Designing a minibinder against a nuclear transport factor 2 family protein

The target is a nuclear transport factor 2 family protein from Actinomycetes.

Target sequence: MDTAHETSLDALRRDVQWLKDVEEIKRLKARYFRYVDLHWWPELRSLFTDDAVFEIGESSSAPRTTEEFVTSVGRHLGEAMSVHHGHMPEIEIVDAGTAHGIWSMFDVVEPSPSSGYPVLTGYGHYTEDYRKVDGQWRIARLRLTRLRRSVDGNVIDGAQVNGRRKFAEP

Starting binder: MSKREWILRTLKYFIHTMKYDIKTEEDRKKFDEMVRLYEIVINNPNLSEEELEKIIEEAKPPIRFIF

Modelled complex:
Amino acid sequence: MDTAHETSLDALRRDVQWLKDVEEIKRLKARYFRYVDLHWWPELRSLFTDDAVFEIGESSSAPRTTEEFVTSVGRHLGEAMSVHHGHMPEIEIVDAGTAHGIWSMFDVVEPSPSSGYPVLTGYGHYTEDYRKVDGQWRIARLRLTRLRRSVDGNVIDGAQVNGRRKFAEP
Amino acid sequence: MSKREWILRTLKYFIHTMKYDIKTEEDRKKFDEMVRLYEIVINNPNLSEEELEKIIEEAKPPIRFIF
Repeated sequence: MDTAHETSLDALRRDVQWLKDVEEIKRLKARYFRYVDLHWWPELRSLFTDDAVFEIGESSSAPRTTEEFVTSVGRHLGEAMSVHHGHMPEIEIVDAGTAHGIWSMFDVVEPSPSSGYPVLTGYGHYTEDYRKVDGQWRIARLRLTRLRRSVDGNVIDGAQVNGRRKFAEP
Repeated sequence: MSKREWILRTLKYFIHTMKYDIKTEEDRKKFDEMVRLYEIVINNPNLSEEELEKIIEEAKPPIRFIF
């Protein structure tokens, strides 16, 4: 049976779905940043798969669950105002329910005046896996790598200068 | 702000960032070291700039503690 017309329609539907998946993943990550900055912790938690994996710093010290991750973020921010940004994503759709993304990132944390804490800035990359669960994209793996950390504008550790060195390389 | 004042603010923040996320024996050792270094700065108002720089380098937290 020749279904060339049906195959052409299926190809178009696949291409449209690909575009929708890319856009949905961009919206997912945009919500991540907004929920962090607004301190909407239950909403932030909902963006992850139940079995999400976190790769932030040394593997033995990374949050083991989404609940640990969200709790840690909340405790670190306290009452501070923050701005978290991700930009210029490289998104790859692997199949109907699996995707990857790499985001350039920048953040600022400005503590309340009464805290006595410094202003923090950082930038680096998010490297993430996404999985579609019940028709919705969620974060299944979040890796954060830092190129630079600064405290009151003073660099406390630096990025690789030539782009091939690992963060914190001697 | 003086370098000493900045170091004290920074150490106070490092201690704050670690106290909620001590998960390993190495974390606990690092946290205790930060507290000790903070106390050294508090108790020694005349530390040199070189000594203060060395203290901040020793005290800085693991990367995971600044999200």

Every structure here, and every verdict on whether binding strengthens, weakens or holds, is computed rather than measured.

Q: What does R64->Q + F65->W do in the binder's tail? R64 lies against target I56 and hydrogen-bonds to target S61, while F65 rests on target H76.

A: Predicted affinity rises, and this mutant becomes the working design. Q64 only grazes the target, W65 moves to target S61, and binder W6 gains contacts with target V151 and I156. The binder may settle better overall, but neither substitution can be credited alone.

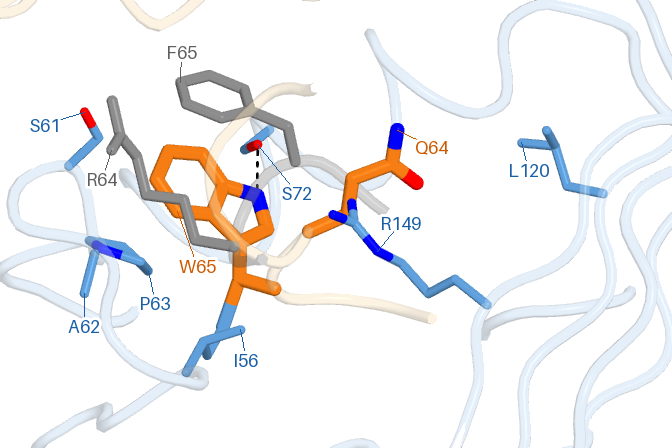
R64->Q + F65->W near target I56, S61 and R149, with old side chains gray, new ones orange and target residues blue. In every panel, a dashed line is a polar contact in that particular model; the text counts only contacts that most of the models share.

Q: Binder Y13, in helix 1, sits against target Y117, P118 and L120. Binder K60, in helix 3, hydrogen-bonds to the backbone of target I156 and touches D157. How does Y13->E + K60->F fare?

A: The predicted loss is large, and the mutant is dropped. It cannot be placed reliably on the target, so its contacts are unknown. Putting a charge against a largely nonpolar patch is one plausible cause.

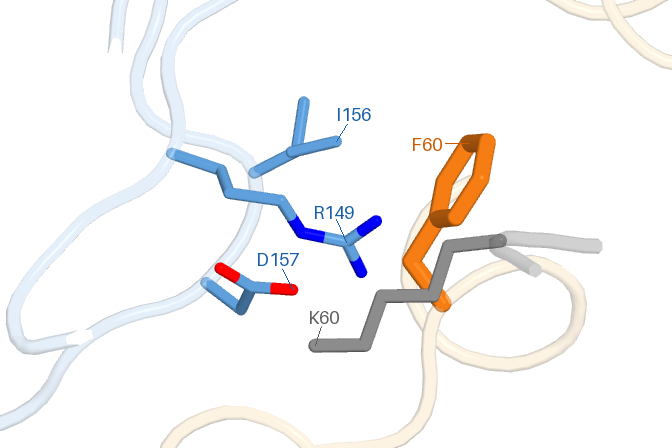
K60->F, overlaid on the earlier design's pose, near target R149, I156 and D157.

Q: What about D21->Y + K23->M, in the loop after helix 1? D21 hydrogen-bonds to target H76; K23 bonds to the backbone of target S61 and forms a salt bridge with E68.

A: Predicted affinity falls, so neither stays. Y21 leans on target S72 and M23 on target E68. Simple packing probably repays too little for the lost polar bonds.

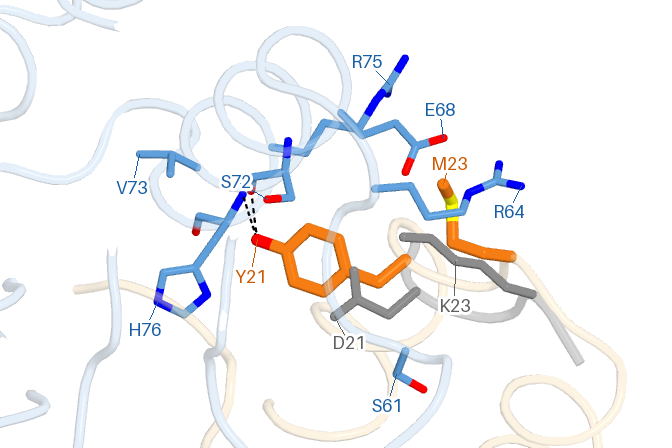
D21->Y + K23->M beside target E68, S72 and H76.

Q: In helix 1, binder K12 just brushes target Y117, while binder H16 lies against it and hydrogen-bonds to it. What follows from K12->R + H16->D?

A: A predicted gain, and both enter the working design. R12 reaches the backbone of target S115 and lies along Y117, while D16 keeps both kinds of contact that histidine made. Arginine's longer reach may help, though the aspartate could matter too.

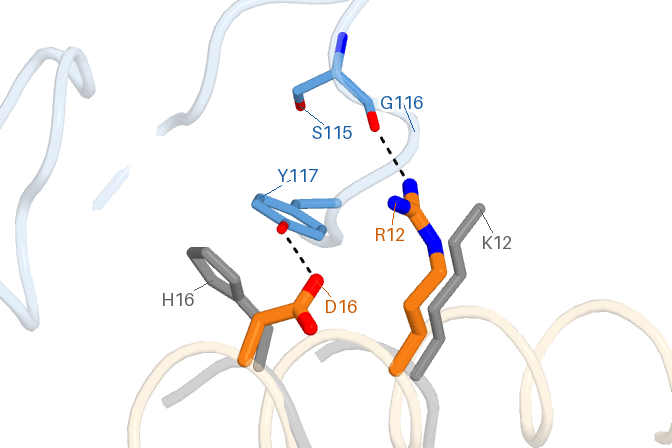
K12->R + H16->D with target S115, G116 and Y117.

Q: Binder R12 now holds target S115 and Y117, and the terminal F67 bonds through its backbone to target H84. Where does R12->I + F67->M lead?

A: Predicted affinity falls sharply, and the working design stands. I12 hardly reaches target Y117 and loses the S115 bond, while M67 meets target L77 and H84. Binder Q64 also loses a backbone bond to target G57, so both helix and tail may be less well anchored.

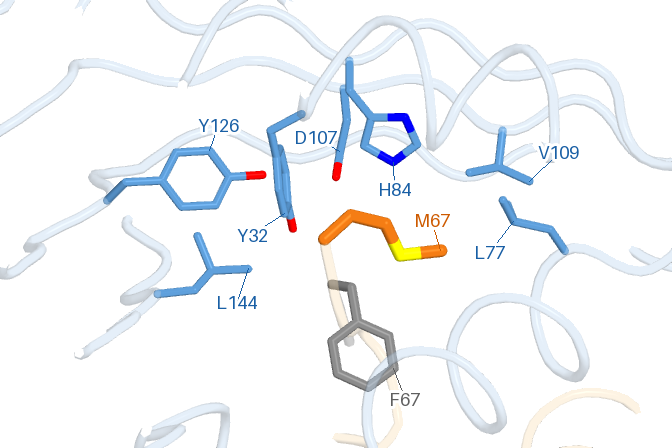
F67->M among target Y32, L77 and H84.

Q: Binder I66 only skims target I56 and H76, and F67 has its backbone bond to target H84. What happens with I66->P + F67->G?

A: Predicted affinity rises, and both are kept. P66 nestles among target F69, S72, V73 and H76, and the backbone of G67 bonds to target Y32 and Y126. Shedding the terminal side chain may let the tail seat more closely.

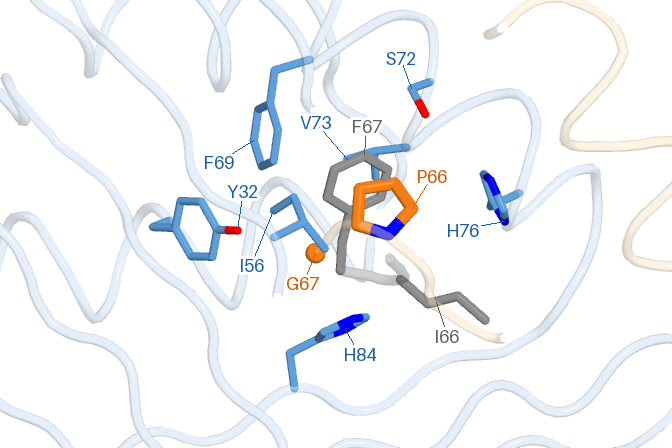
I66->P + F67->G near target Y32, F69, V73 and H76.

Q: How does Y13->H + K23->R compare? Binder Y13 now hydrogen-bonds to target H76 besides covering Y117, P118 and L120. Binder K23 touches target R64 and pairs with E68.

A: It brings a predicted loss and is set aside. H13 retains only target P118 and L120. R23 keeps the salt bridge and adds target S61 and A62, but sits near the positive target R64. The smaller ring's lost reach to target H76 is a likely cost.

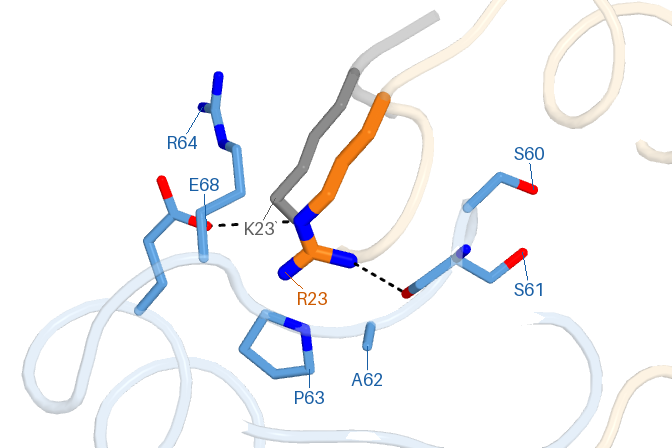
K23->R beside target S61, A62, R64 and E68.

Q: Binder T10 touches target V151, K23 pairs with target E68, P66 sits on the target helix bearing H76, and G67 bonds to target Y32 and Y126. What comes of T10->V + K23->W + P66->Y + G67->M?

A: Predicted affinity falls, and none is retained. V10 still meets target V151, but W23 gives up the salt bridge. Y66 keeps only H76 of proline's target partners, adding a backbone bond to R146, and M67 trades glycine's bonds for packing against target F69 and H84. Lost charge pairing or a bulkier tail could be responsible.

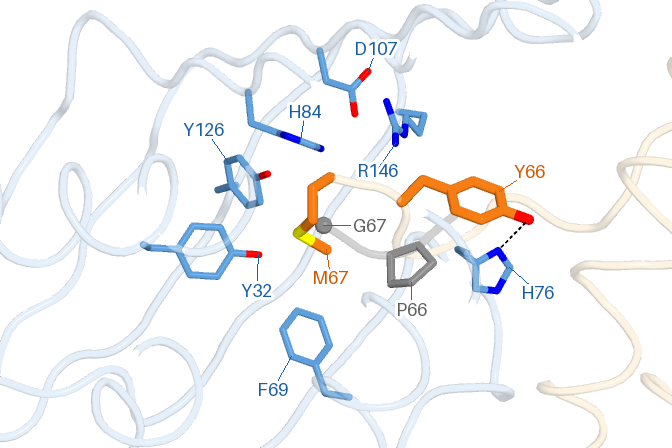
P66->Y + G67->M among target F69, H76, H84 and R146.

Q: Binder P62 has no lasting target contact, while W65 now touches target H76, D107, L120, T121, R146 and R149, hydrogen-bonding to D107 and R146. What does P62->N + W65->F do?

A: It gives a predicted gain and becomes the working design. N62 also stays off the target. F65 lies against target L120, R146, R149, V151 and I156, and binder T17 and D21 gain bonds to target H76. With the tail remodelled, phenylalanine may suit this more nonpolar site, though N62 could act by freeing the backbone.

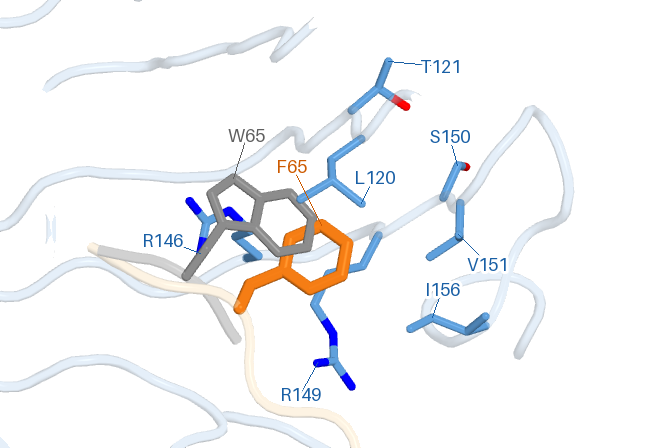
W65->F with target L120, R146, R149, V151 and I156.

Q: And D27->H + P66->Q? Binder D27, in helix 2, hydrogen-bonds to target S60 and S61. Binder P66 rests on target H76, with a backbone bond to R146.

A: Predicted affinity falls, leaving the working design as it was. H27 merely touches target S61, and Q66 keeps target H76 without the R146 bond. The missing hydrogen bonds probably outweigh a new salt bridge from binder K30 to target E58.

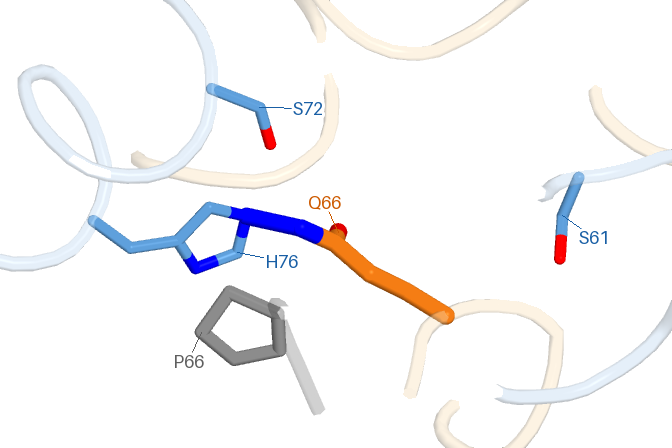
P66->Q near target S61, S72 and H76, with the old binder overlaid on the new pose.

Q: Binder Y20 leans on target R75, and M34 makes no regular contact. Binder K60 and I63 touch target I156, with I63 also backbone-bonded to target R149. What is the effect of Y20->D + M34->Q + K60->S + I63->V?

A: A large predicted loss, so all are discarded. D20 gains a salt bridge with target R75, and S60 bonds to target R149 and I156, yet neither S60 nor V63 packs against I156. Binder Y13 and T17 also lose bonds to target H76. The new polar contacts apparently cannot compensate, and M34->Q might disturb the binder's own fold.

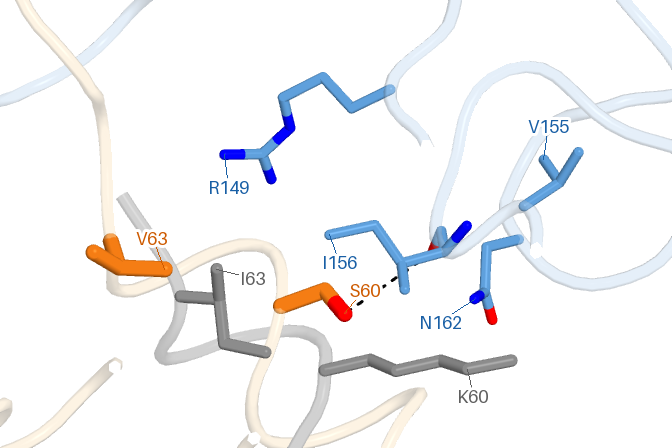
K60->S + I63->V beside target R149 and I156.

Q: Binder R9 bonds to the backbone of target G116 and Y117 and pairs with D152, while binder F14 touches target L120. How does R9->D + F14->M turn out?

A: Predicted affinity falls steeply, and the mutant is abandoned. No dependable bound arrangement emerges. Reversing the charge beside target D152 plausibly turns attraction into repulsion, though F14->M may contribute.

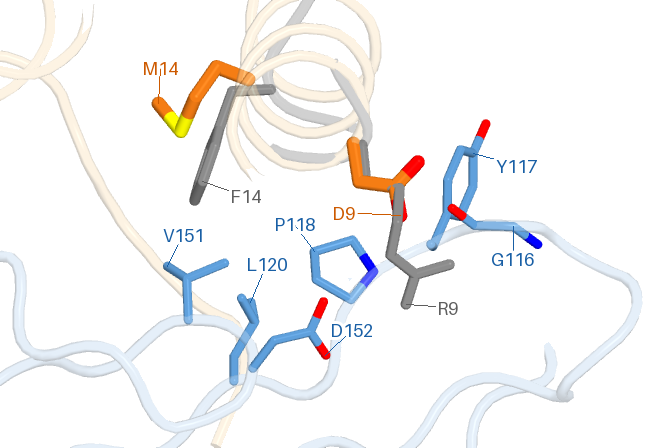
R9->D + F14->M, overlaid on the earlier design's pose, near target Y117, L120 and D152.

Q: What about K23->R + A59->L + K60->V + P66->V? Binder K23 now only grazes target S61 through R64 and E68. Binder A59 has no stable contact, K60 touches target I156, and P66 meets target H76 and R146.

A: Predicted affinity rises, and all four join the working design. R23 lies along target S61, A62 and P63, hydrogen-bonding to the first two and pairing with E68. The other positions keep their previous roles. Arginine's network is a tempting explanation, but the same substitution accompanied a loss alongside Y13->H, so context or its companions probably matter.

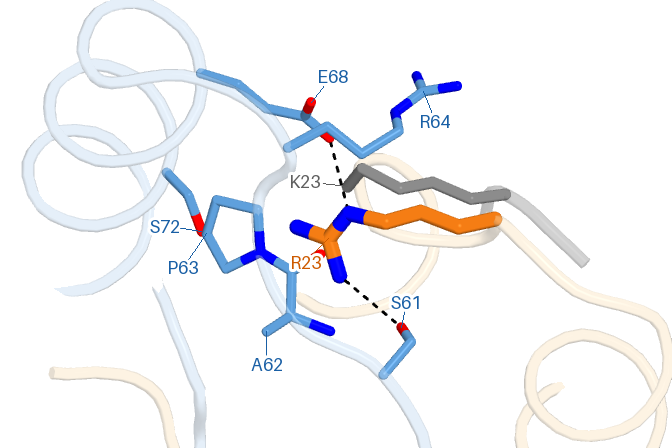
K23->R with target S61, A62, P63 and E68.

Q: Binder R23 holds that target loop and E68, and binder V66 contacts target H76 and R146. What does R23->D + V66->T bring?

A: A predicted loss, and neither is adopted. T66 preserves valine's contacts, whereas D23 scarcely reaches target S61 and R64. The short, acidic side chain looks the likelier cause, since it cannot pair with target E68.

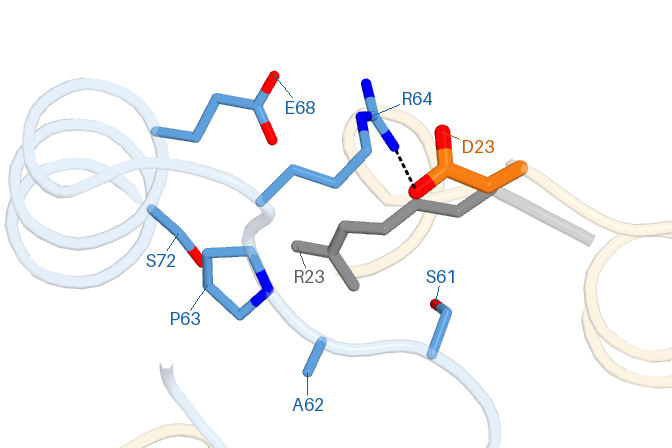
R23->D near target S61, R64 and E68.

Q: Binder R9 engages target G116, Y117 and D152, and binder T17 rests on target H76. Where does R9->I + T17->E take the design?

A: Predicted affinity falls a long way, so the working design is unchanged. E17 adds a hydrogen bond to target H76, but I9 touches only target P118. Losing arginine's salt bridge and backbone bond probably dominates, in keeping with the earlier mutant containing R9->D.

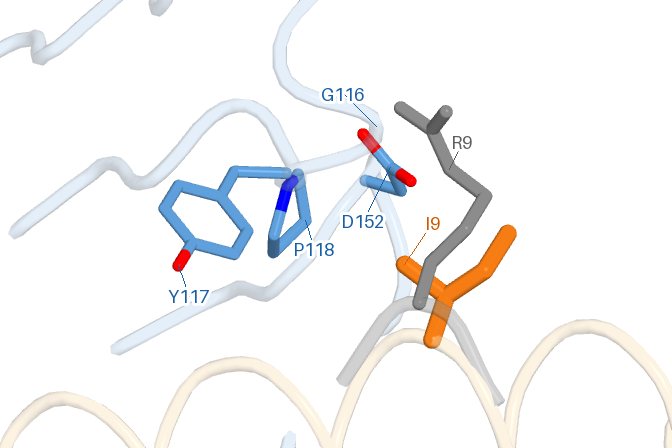
R9->I among target G116, Y117, P118 and D152.

Q: D16->H + R23->K restores two starting residues. Binder D16 touches and hydrogen-bonds to target Y117, and R23 spans target S61 to P63 and E68. What results?

A: The predicted loss is large, and both reversions are rejected. H16 touches target Y117 without the hydrogen bond. K23 keeps the salt bridge and target S61 contact but loses its hydrogen bonds, and binder I63 and Q64 lose bonds too. Positive charge at position 23 seems insufficient by itself, though position 16 may share the cost.

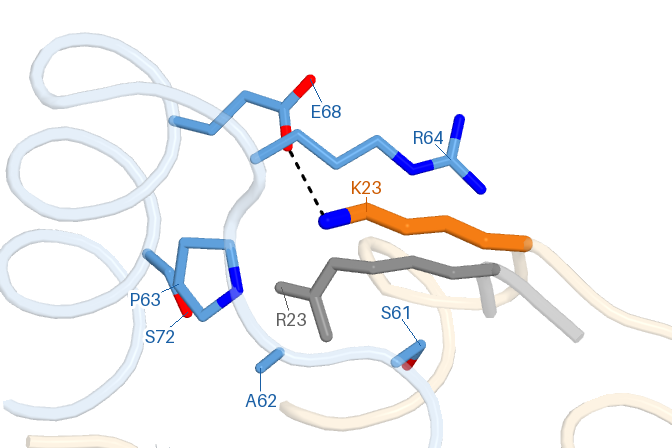
R23->K beside target S61, A62, P63 and E68.

Q: Binder Y13 links target H76 with Y117, P118 and L120. Binder F65 lies on target L120, R146, R149 and V151, with a backbone bond to S59. How does Y13->W + F65->Y fare?

A: Predicted affinity falls, and the earlier rings stay. W13 keeps the packing but not the bonds to target H76, while Y65 contacts only target H76 and R146. A hydroxyl may be useful at position 13 yet unwelcome in the site that F65 occupies.

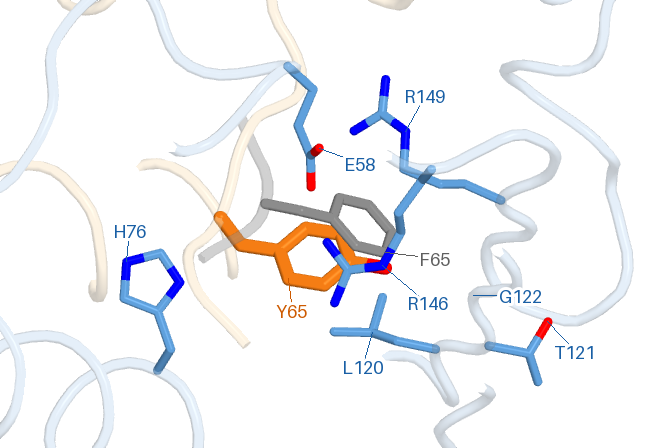
F65->Y with target H76, L120, R146 and R149.

Q: What happens with D21->N + V60->S? Binder D21 hydrogen-bonds to target S72 and H76, and binder V60 sits against target I156.

A: There is a predicted loss, so neither is carried forward. N21 bonds only to target S72, and S60 makes just glancing contact around target I156. Either the missing histidine bond or the thinner packing could explain it.

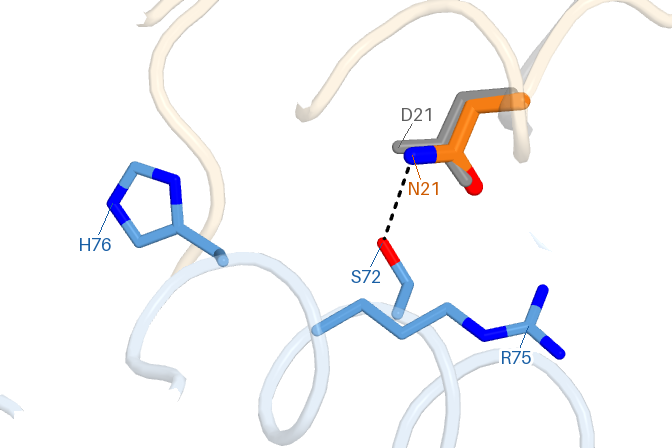
D21->N near target S72, R75 and H76.

Q: Binder M1 touches target D152, and binder Y20 lies against target R75. What does M1->Y + Y20->E change?

A: Predicted affinity holds about level, and the working design is retained. Y1 and E20 keep the same partners, with E20 adding a backbone bond to target R75, while binder D21 loses its bond to target H76. These positions may be tolerant, or their effects may cancel.

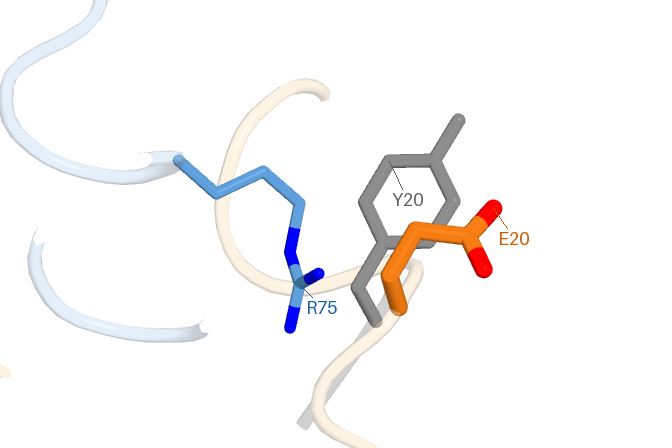
Y20->E beside target R75.

The best design overall is the one completed by K23->R + A59->L + K60->V + P66->V, with predicted affinity far above the start and a confidently modelled interface. In all, it carries K12->R + H16->D + K23->R + A59->L + K60->V + P62->N + R64->Q + I66->V + F67->G.

Final binder: MSKREWILRTLRYFIDTMKYDIRTEEDRKKFDEMVRLYEIVINNPNLSEEELEKIIEELVPNIQFVG

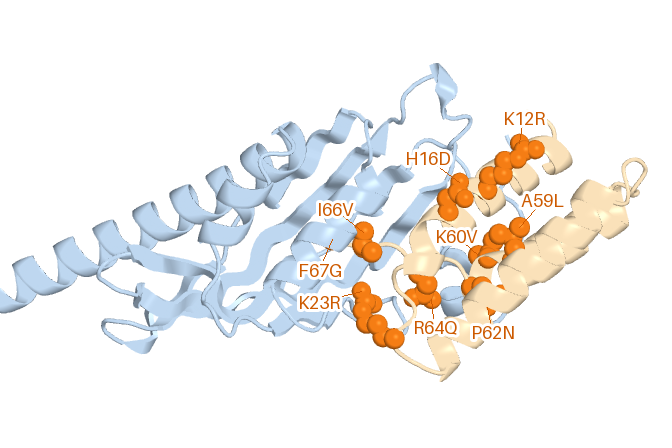
The whole final complex, with the target pale blue, the binder pale orange and side chains that differ from the start as orange spheres.

Because substitutions always came in groups, what this target wants at any one position is an inference. In binder helix 1, the predictions favor arginine at 9 for target D152 and the Y117 backbone, tyrosine at 13 to link target H76 with Y117, P118 and L120, and aspartate at 16 for target Y117. Binder W6, T10 and F14 cover target V151. Beyond that helix, they favor aspartate at 21 for target S72 and H76, arginine at 23 for the target's S61 loop and E68, and aspartate at 27 for target S60 and S61.

Toward the binder's tail, the predictions favor side chains at 60 and 63 that pack against target I156, and phenylalanine at 65 against target L120, R146, R149 and V151. A compact nonpolar residue suits 66, beside target H76, with glycine at 67 and the tail's backbone bonding to target R146 and R149. They disfavor acidic residues at binder 9, 13 or 23, serine at 60, polar or bulky residues at 66, and methionine at 67, as well as changes that trade established hydrogen bonds for simple packing.